# Minibinder contacts with the twitching motility protein PilT

## The starting design

The starting design was a 69-residue helical minibinder, modelled against a largely helical face of twitching motility protein PilT from Actinomycetota.

Target sequence: MRHLVLDNEAVRALLSTRSSDRKRAVVVEAIAAANGRRVVPTAVRGEAGWRRTDPKSANANRLVAVDDELDRVGADRVVQLRSAVRAASVVDASIALAAERVGAGDDVVEVLTSDAVDLQALAAHARVRVDVVVL

Starting binder sequence: MSRRERLRELLEEMYEAARRQGMPGIEEKARRYLESGDEEFVRENAYDFLLAAEVVGVDAEELERALEQ

Computed backbone of the complex, before any changes:
């Protein structure tokens, strides 16, 4: 199965209303290709400004209805990931954590980002296979 | 032309456009409908298909109308 975890840039592209946005087209294709789960980390929603109660978010809510929440156990894992990748932000580590939670077995978790360096490094430490795709 | 026939026509167009543009995820969703005839699959994922139509250049308004009863 192929799962999708949204990063900040994917969220911003998804919330765009312009049909000619190339980044939006890549995100829509990734959503179509995902035959598993689609999640967004709550820290990503916070940073990208995605309020689920905003009427303008109704369509994005339908496409990706599931949050990955940073809980107490997840915070400990974020610390471990950031110890392994010292440059990684809490948001980037939350994306890797969300990938670990949705992925299982031989599944692939795809992450779309405009800045792959830290996410690629985190992917090497993730307990699941993470494909980082640059927008 | 019937609503059902128009829906199939639009999804055929989506399939071909997605294939030409190298969008295998959108191509596969369109192909699934074309092979199964499963309208409920399209209706349950209506917004996914409307976005796919916009992305590949299929008339999303016509698709929305074809999904209405």
């Amino acid at each position: 199965m192929r799962h999708l975890v949204l990063d900040n840039e994917a969220v911003r592209a998804l919330l765009s209303t312009r049909s000619s946005d190339r980044k939006r087209a890549v995100v829509v294709e990734a959503i179509a290709a995902a035959n598993g789960r689609r999640v967004v980390p709550t820290a990503v929603r916070g940073e990208a400004g995605w309020r689920r109660t905003d009427p303008k978010s109704a369509n994005a809510n339908r496409l990706v209805a599931v949050d990955d929440e940073l809980d107490r156990v997840g915070a400990d894992r974020v610390v471990q990931l950031r110890s392994a990748v010292r440059a990684a932000s809490v948001v980037d580590a939350s994306i890797a954590l969300a990938a670990e939670r949705v992925g299982a077995g031989d599944d692939v978790v795809e992450v779309l980002t405009s800045d792959a360096v830290d996410l690629q490094a985190l992917a090497a430490h993730a307990r699941v296979r993470v494909d980082v795709v640059v927008l | 032309m019937s609503r059902r026939e128009r829906l199939r026509e639009l999804l055929e167009e989506m399939y071909e456009a997605a294939r030409r543009q190298g969008m295998p995820g959108i191509e596969e969703k369109a192909r699934r409908y074309l092979e199964s005839g499963d309208e409920e699959f399209v209706r349950e994922n209506a917004y996914d298909f409307l976005l796919a139509a916009e992305v590949v250049g299929v008339d999303a308004e016509e698709l929305e109308r074809a999904l209405e009863q």

The structures and effects described here came from computation, so they are plausible but unverified predictions.

The binder met the target with helices 2 and 3 and the loop before helix 2. Target Glu29 formed hydrogen bonds with the backbone of binder Gly25 and Ile26 and touched loop residue Met23, while binder Lys29 rested on target Ala32. Along helix 3, Leu51 and Val55 covered a nonpolar target patch of Ala25, Val28 and Leu63. At its rim, binder Tyr47 hydrogen-bonded to target Asn59, and binder Asp48 and Glu54 formed salt bridges with target Arg38 and Arg24, respectively.

Each candidate carried one or more swaps in the binder and was compared with the baseline, the best design up to that point.

## Helix 2 and its neighbours

Following P24Y+I26V+Y47R+L51V, the binder was predicted to bind much more weakly, and the model could not place it reliably. Valine may have reached less well than Leu51 toward target Val28 and Leu63, and Arg47 put a positive charge near target Arg62, but neither effect was isolated.

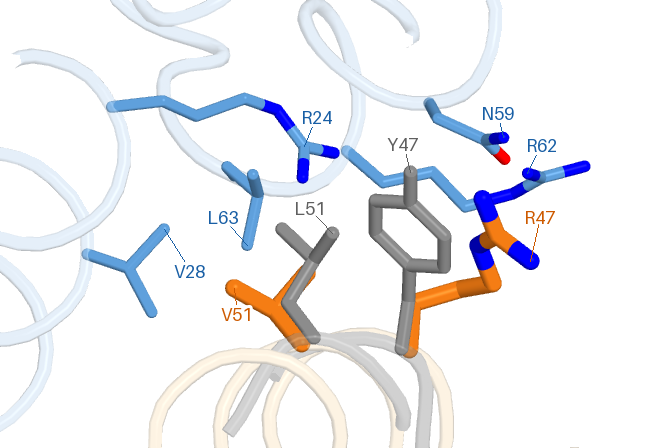
L51V and Y47R overlaid on the earlier pose near target Val28, Asn59, Arg62 and Leu63, with old side chains gray, new ones orange and target residues blue. Here and below, any dashes link polar atoms that lie close in one sampled model; the text goes by what most predictions agree on, which may be fewer bonds.

According to the structural model, I26L increased binding. Leucine kept the backbone hydrogen bond to target Glu29 but packed against Ala32 instead of Glu29. Binder Met23 gained contact with target Ala25 and Val28, Pro24 settled against Glu29, and binder Lys29 no longer lay close to the like-charged target Arg38. Moving the side-chain branch away from the backbone apparently let the whole segment seat better. This candidate became the baseline.

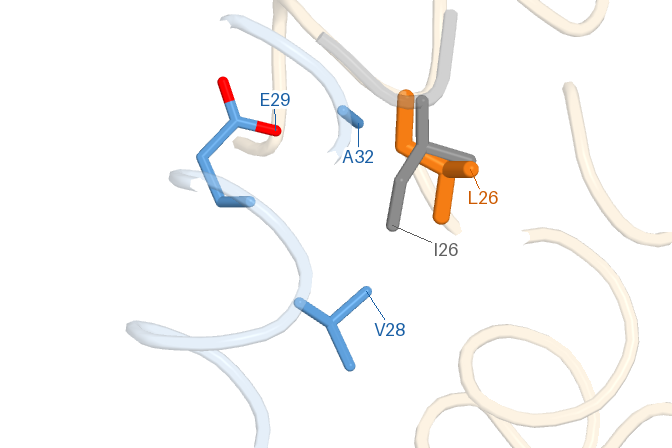
I26L beside target Val28, Glu29 and Ala32.

The predicted affinity of the G25P variant came out far behind the baseline, with no dependable pose. Binder Gly25 had hydrogen-bonded to target Glu29 through its backbone. Proline has no amide hydrogen to donate, which probably removed that bond.

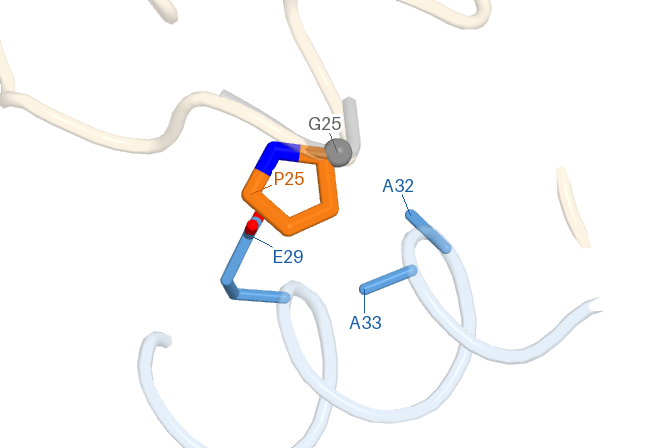
G25P overlaid on the earlier pose near target Glu29, Ala32 and Ala33.

## Helix 3 and the loop

Y47S, in binder helix 3, left predicted binding about as it was. In the baseline, Tyr47 hydrogen-bonded to target Arg62 and packed on Arg62 and Leu63. Serine preserved the hydrogen bond and the Leu63 contact, although packing on Arg62 disappeared, as did that of binder Lys29 on target Ala32. The ring therefore seemed dispensable, but the swap was not carried forward.

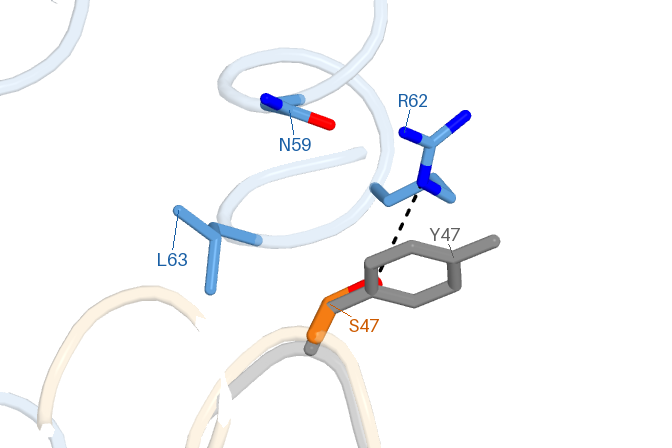
Y47S beside target Asn59, Arg62 and Leu63.

With M23I, predicted binding went down sharply, and the binder's placement became uncertain. Binder Met23 had stretched across target Ala25, Val28 and Glu29. Isoleucine is also hydrophobic, but it is shorter and branches beside the backbone, so it probably could not cover the same surface.

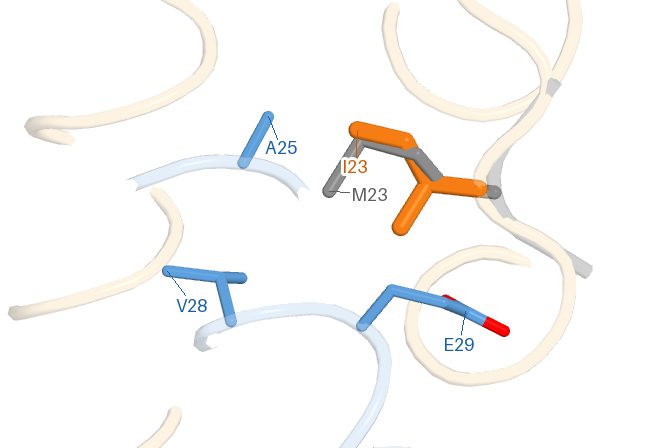
M23I overlaid on the earlier pose near target Ala25, Val28 and Glu29.

For Y47R+A52L+E54H+V55I, modelled binding deteriorated greatly, and no reliable complex emerged. The swaps removed the acid paired with target Arg24, introduced a positive charge near target Arg62, and enlarged two side chains facing target Val28. Any of these could have contributed.

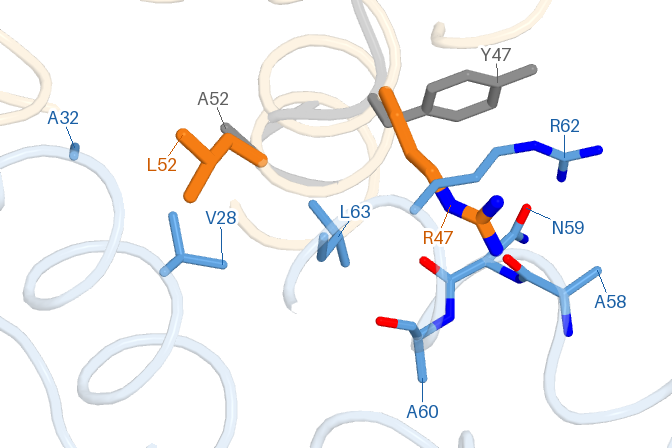
Y47R and A52L overlaid on the earlier pose near target Val28, Arg62 and Leu63.

After E54D, the binder was expected to bind about as strongly as before. Aspartate formed the same salt bridge with target Arg24, suggesting that this position tolerated either length of acid. The baseline kept Glu54.

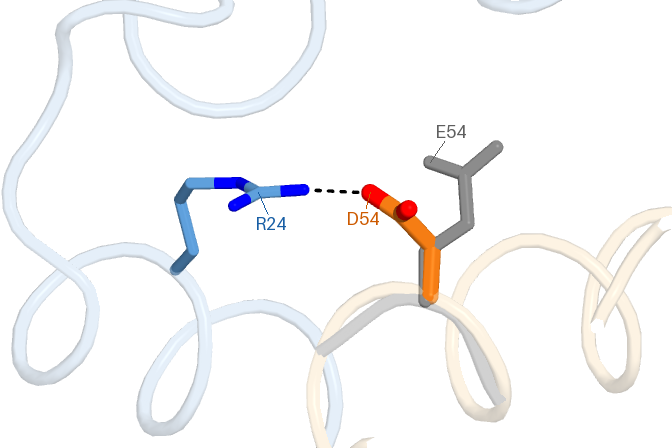
E54D beside target Arg24.

## Side chains around target Val28

In the model, L26Y decreased binding severely and left the pose unresolved. Binder Leu26 had fitted against target Ala32 while its backbone engaged Glu29. The larger, rigid tyrosine ring may have crowded this close approach.

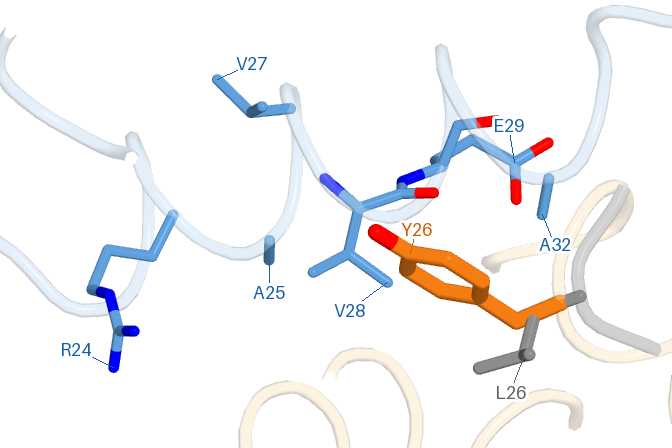
L26Y overlaid on the earlier pose near target Ala25, Val28, Glu29 and Ala32.

The computed affinity of the M23N variant fell far short of the baseline, without a credible docking position. Short, polar asparagine was presumably a poor substitute for methionine against the nonpolar target residues Ala25 and Val28.

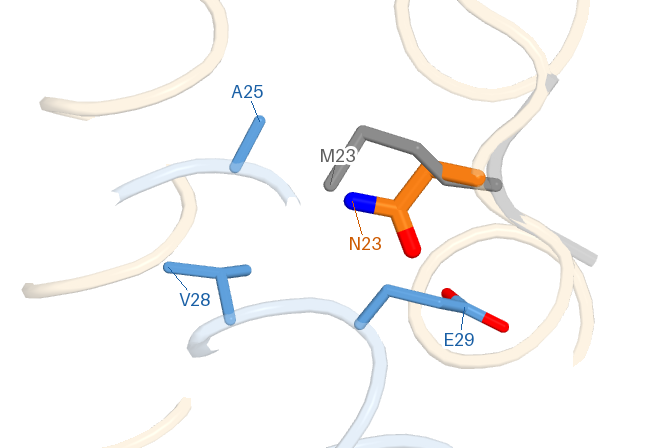
M23N overlaid on the earlier pose near target Ala25, Val28 and Glu29.

A52L, in binder helix 3, greatly weakened predicted binding, and the model found no convincing arrangement. Ala52 had only grazed target Val28. That light contact probably did not signal room to fill, since leucine's bulk could have disturbed either the interface or the binder's own packing.

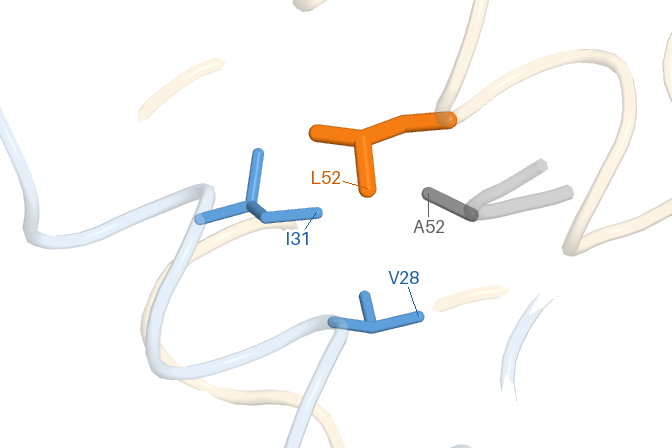
A52L overlaid on the earlier pose near target Val28 and Ile31.

With P24E+K29F+R31Q+L51A, expected binding dropped steeply, and the pose could not be trusted. Glu24 placed an acid near target Glu29, and Ala51 shortened a side chain that had packed on target Val28. Phe29 replaced a lysine hydrogen-bonded to the backbone of target Ala32, whereas binder Arg31 had made no lasting target contact. The individual costs could not be separated.

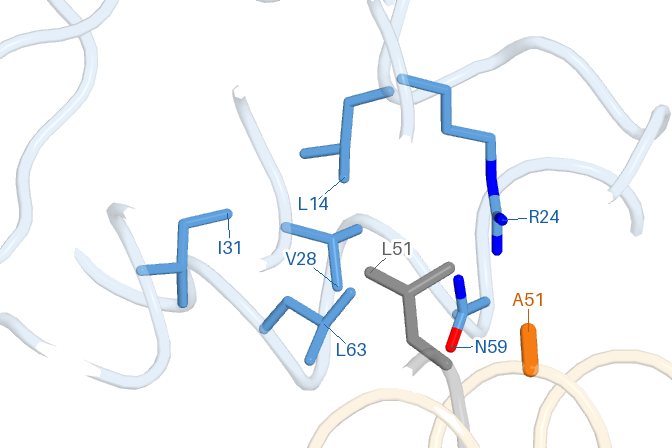
L51A near target Leu14, Val28, Ile31 and Leu63.

For M23Q, predicted binding was far poorer than the baseline's. Glutamine only brushed target Ala25 and Glu29 and lost methionine's contact with Val28. Because the two side chains are similar in length, the result suggested that this position needed nonpolar character as well as reach.

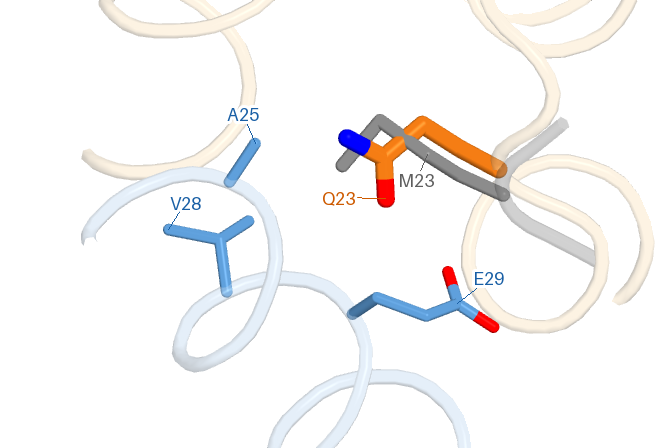
M23Q beside target Ala25, Val28 and Glu29.

## The polar rim and the central patch

Following G25Q+K29R+Y47D+V55K, the binder was predicted to bind far more weakly, with no well-defined pose. Binder Val55 had packed against target Arg24, Ala25 and Val28, so lysine brought a positive charge to a nonpolar patch beside an arginine. This was a plausible liability, though the other swaps may also have mattered.

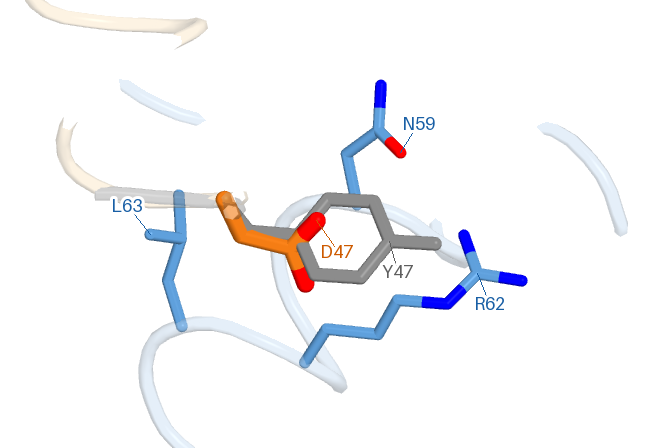
Y47D overlaid on the earlier pose near target Asn59, Arg62 and Leu63.

According to the model, E12R+G25A+Y47S+D48E increased binding. Binder Ala25 retained the backbone hydrogen bond to target Glu29 and added packing on Ala32 and Ala33. The longer Glu48 kept the salt bridge with target Arg38 while also reaching Ile31 and Ala32. Ser47 hydrogen-bonded to target Asn59, in place of tyrosine's bond to Arg62, and still touched Leu63. Binder position 12 made no persistent target contact before or after, and binder Lys29 again lay near target Arg38.

Since Y47S alone had been about neutral, the added packing at binder positions 25 and 48 offered a likely explanation, but neither swap was tested separately. All four were carried into the new baseline.

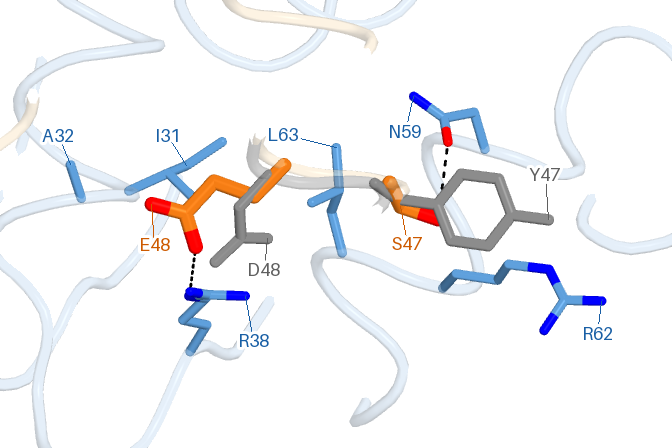
Y47S and D48E beside target Ile31, Ala32, Arg38, Asn59 and Leu63.

The modelled affinity of the M23A+E39P+S47E+L51E variant came out far behind, and its position on the target was uncertain. Ala23 removed most of methionine's packing surface, and Glu51 presented a charge to target Val28 and Leu63. Glu47 replaced the serine bonded to target Asn59, while Pro39 may have affected helix 3 away from the interface. No single cause could be assigned.

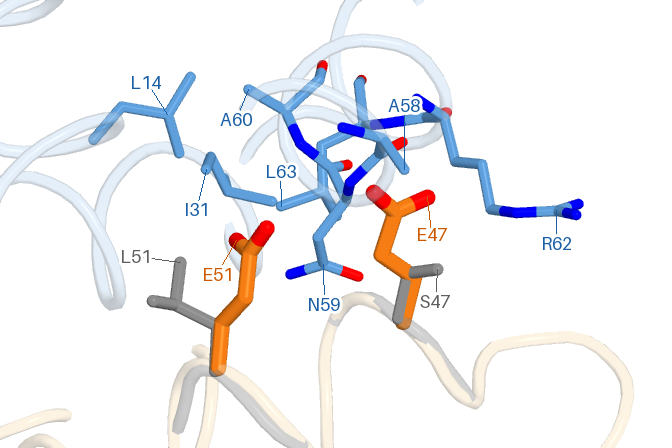
L51E and S47E overlaid on the earlier pose near target Leu14, Asn59, Arg62 and Leu63.

P24Q+K29F+L51M+V55P, spanning binder helices 2 and 3, substantially weakened predicted binding. New contacts did form: Gln24 made a backbone hydrogen bond to target Glu29, and Met51 reached target Leu14, Arg24 and Asn59. However, binder positions 23, 51 and 55 all lost their packing on target Val28. Phe29 lacked lysine's hydrogen bond to target Ala32, and Glu48 moved off target Ile31 and Ala32. Proline may have distorted helix 3, and the new contacts apparently did not make up for the disrupted centre.

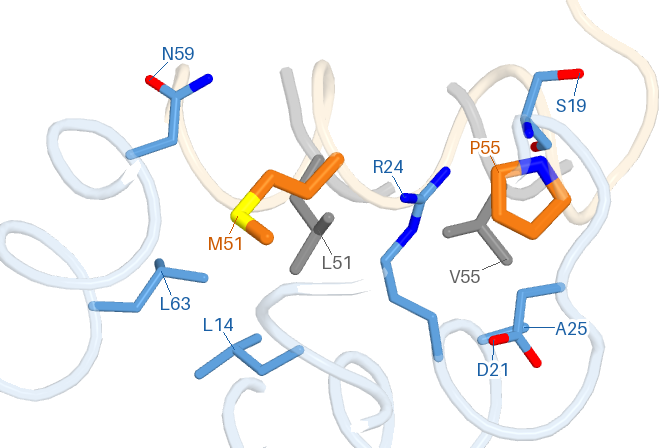
L51M and V55P near target Leu14, Arg24, Ala25, Asn59 and Leu63.

With M23F+L26I+S47D+E48D, computed binding went down by a wide margin. Phe23 gained target Arg22 and Val26 but left Val28, and Ile26 again packed on target Glu29. Asp47 formed a salt bridge with target Arg62 instead of the hydrogen bond to Asn59. Asp48 kept its bridge to target Arg38 but traded Ile31 and Ala32 for Leu63. Binder Pro24 also lost its packing, and Lys29 its hydrogen bond. The extra salt bridge seemingly did not offset these changes, which included reversing two earlier swaps.

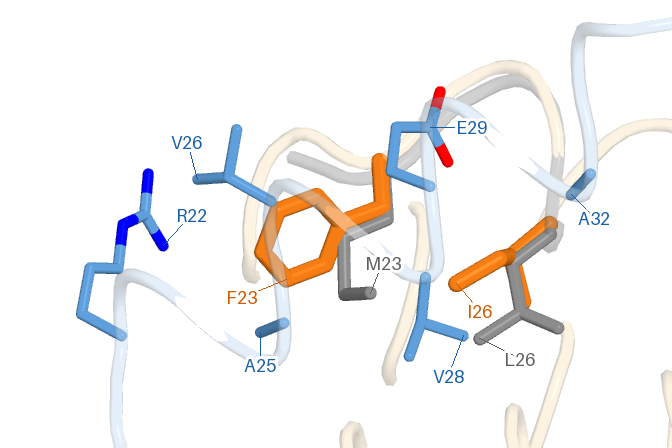
M23F and L26I near target Arg22, Ala25, Val26, Val28 and Glu29.

## The resulting interface

The best design overall carried E12R+G25A+I26L+Y47S+D48E. It was predicted to bind far better than the starting design, and its interface was modelled with confidence.

Final binder sequence: MSRRERLRELLREMYEAARRQGMPALEEKARRYLESGDEEFVRENASEFLLAAEVVGVDAEELERALEQ

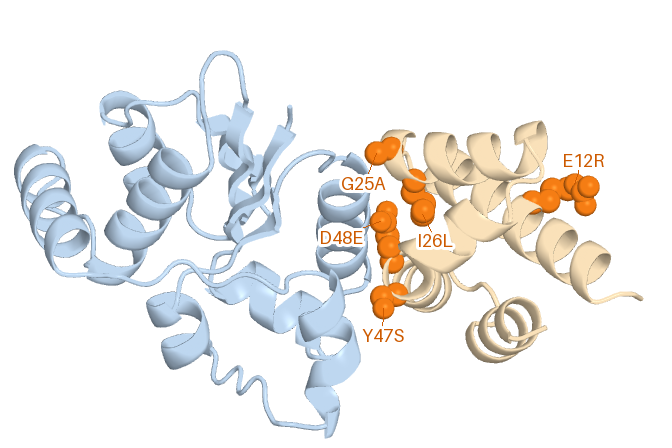
The final complex, with the target pale blue, the binder pale orange and side chains that differ from the start shown as orange spheres.

The predictions favored nonpolar cover over target Ala25, Val28 and Leu63, supplied by binder Met23, Leu51 and Val55. Position 23 appeared to need a long, flexible, hydrophobic side chain, while the evidence for positions 51 and 55 came only from combined swaps. Target Glu29 was served by the binder backbone at positions 25 and 26, with a small residue at 25 and leucine preferred at 26.

At the rim, the predictions favored acids facing the target's arginines: glutamate at binder position 48 for Arg38, and either glutamate or aspartate at 54 for Arg24. A hydroxyl-bearing side chain, even one as small as serine, sufficed at 47. They argued against proline at 25, bulkier residues at 26 or 52, shorter or polar replacements for Met23 and, less certainly, charges on the central nonpolar patch.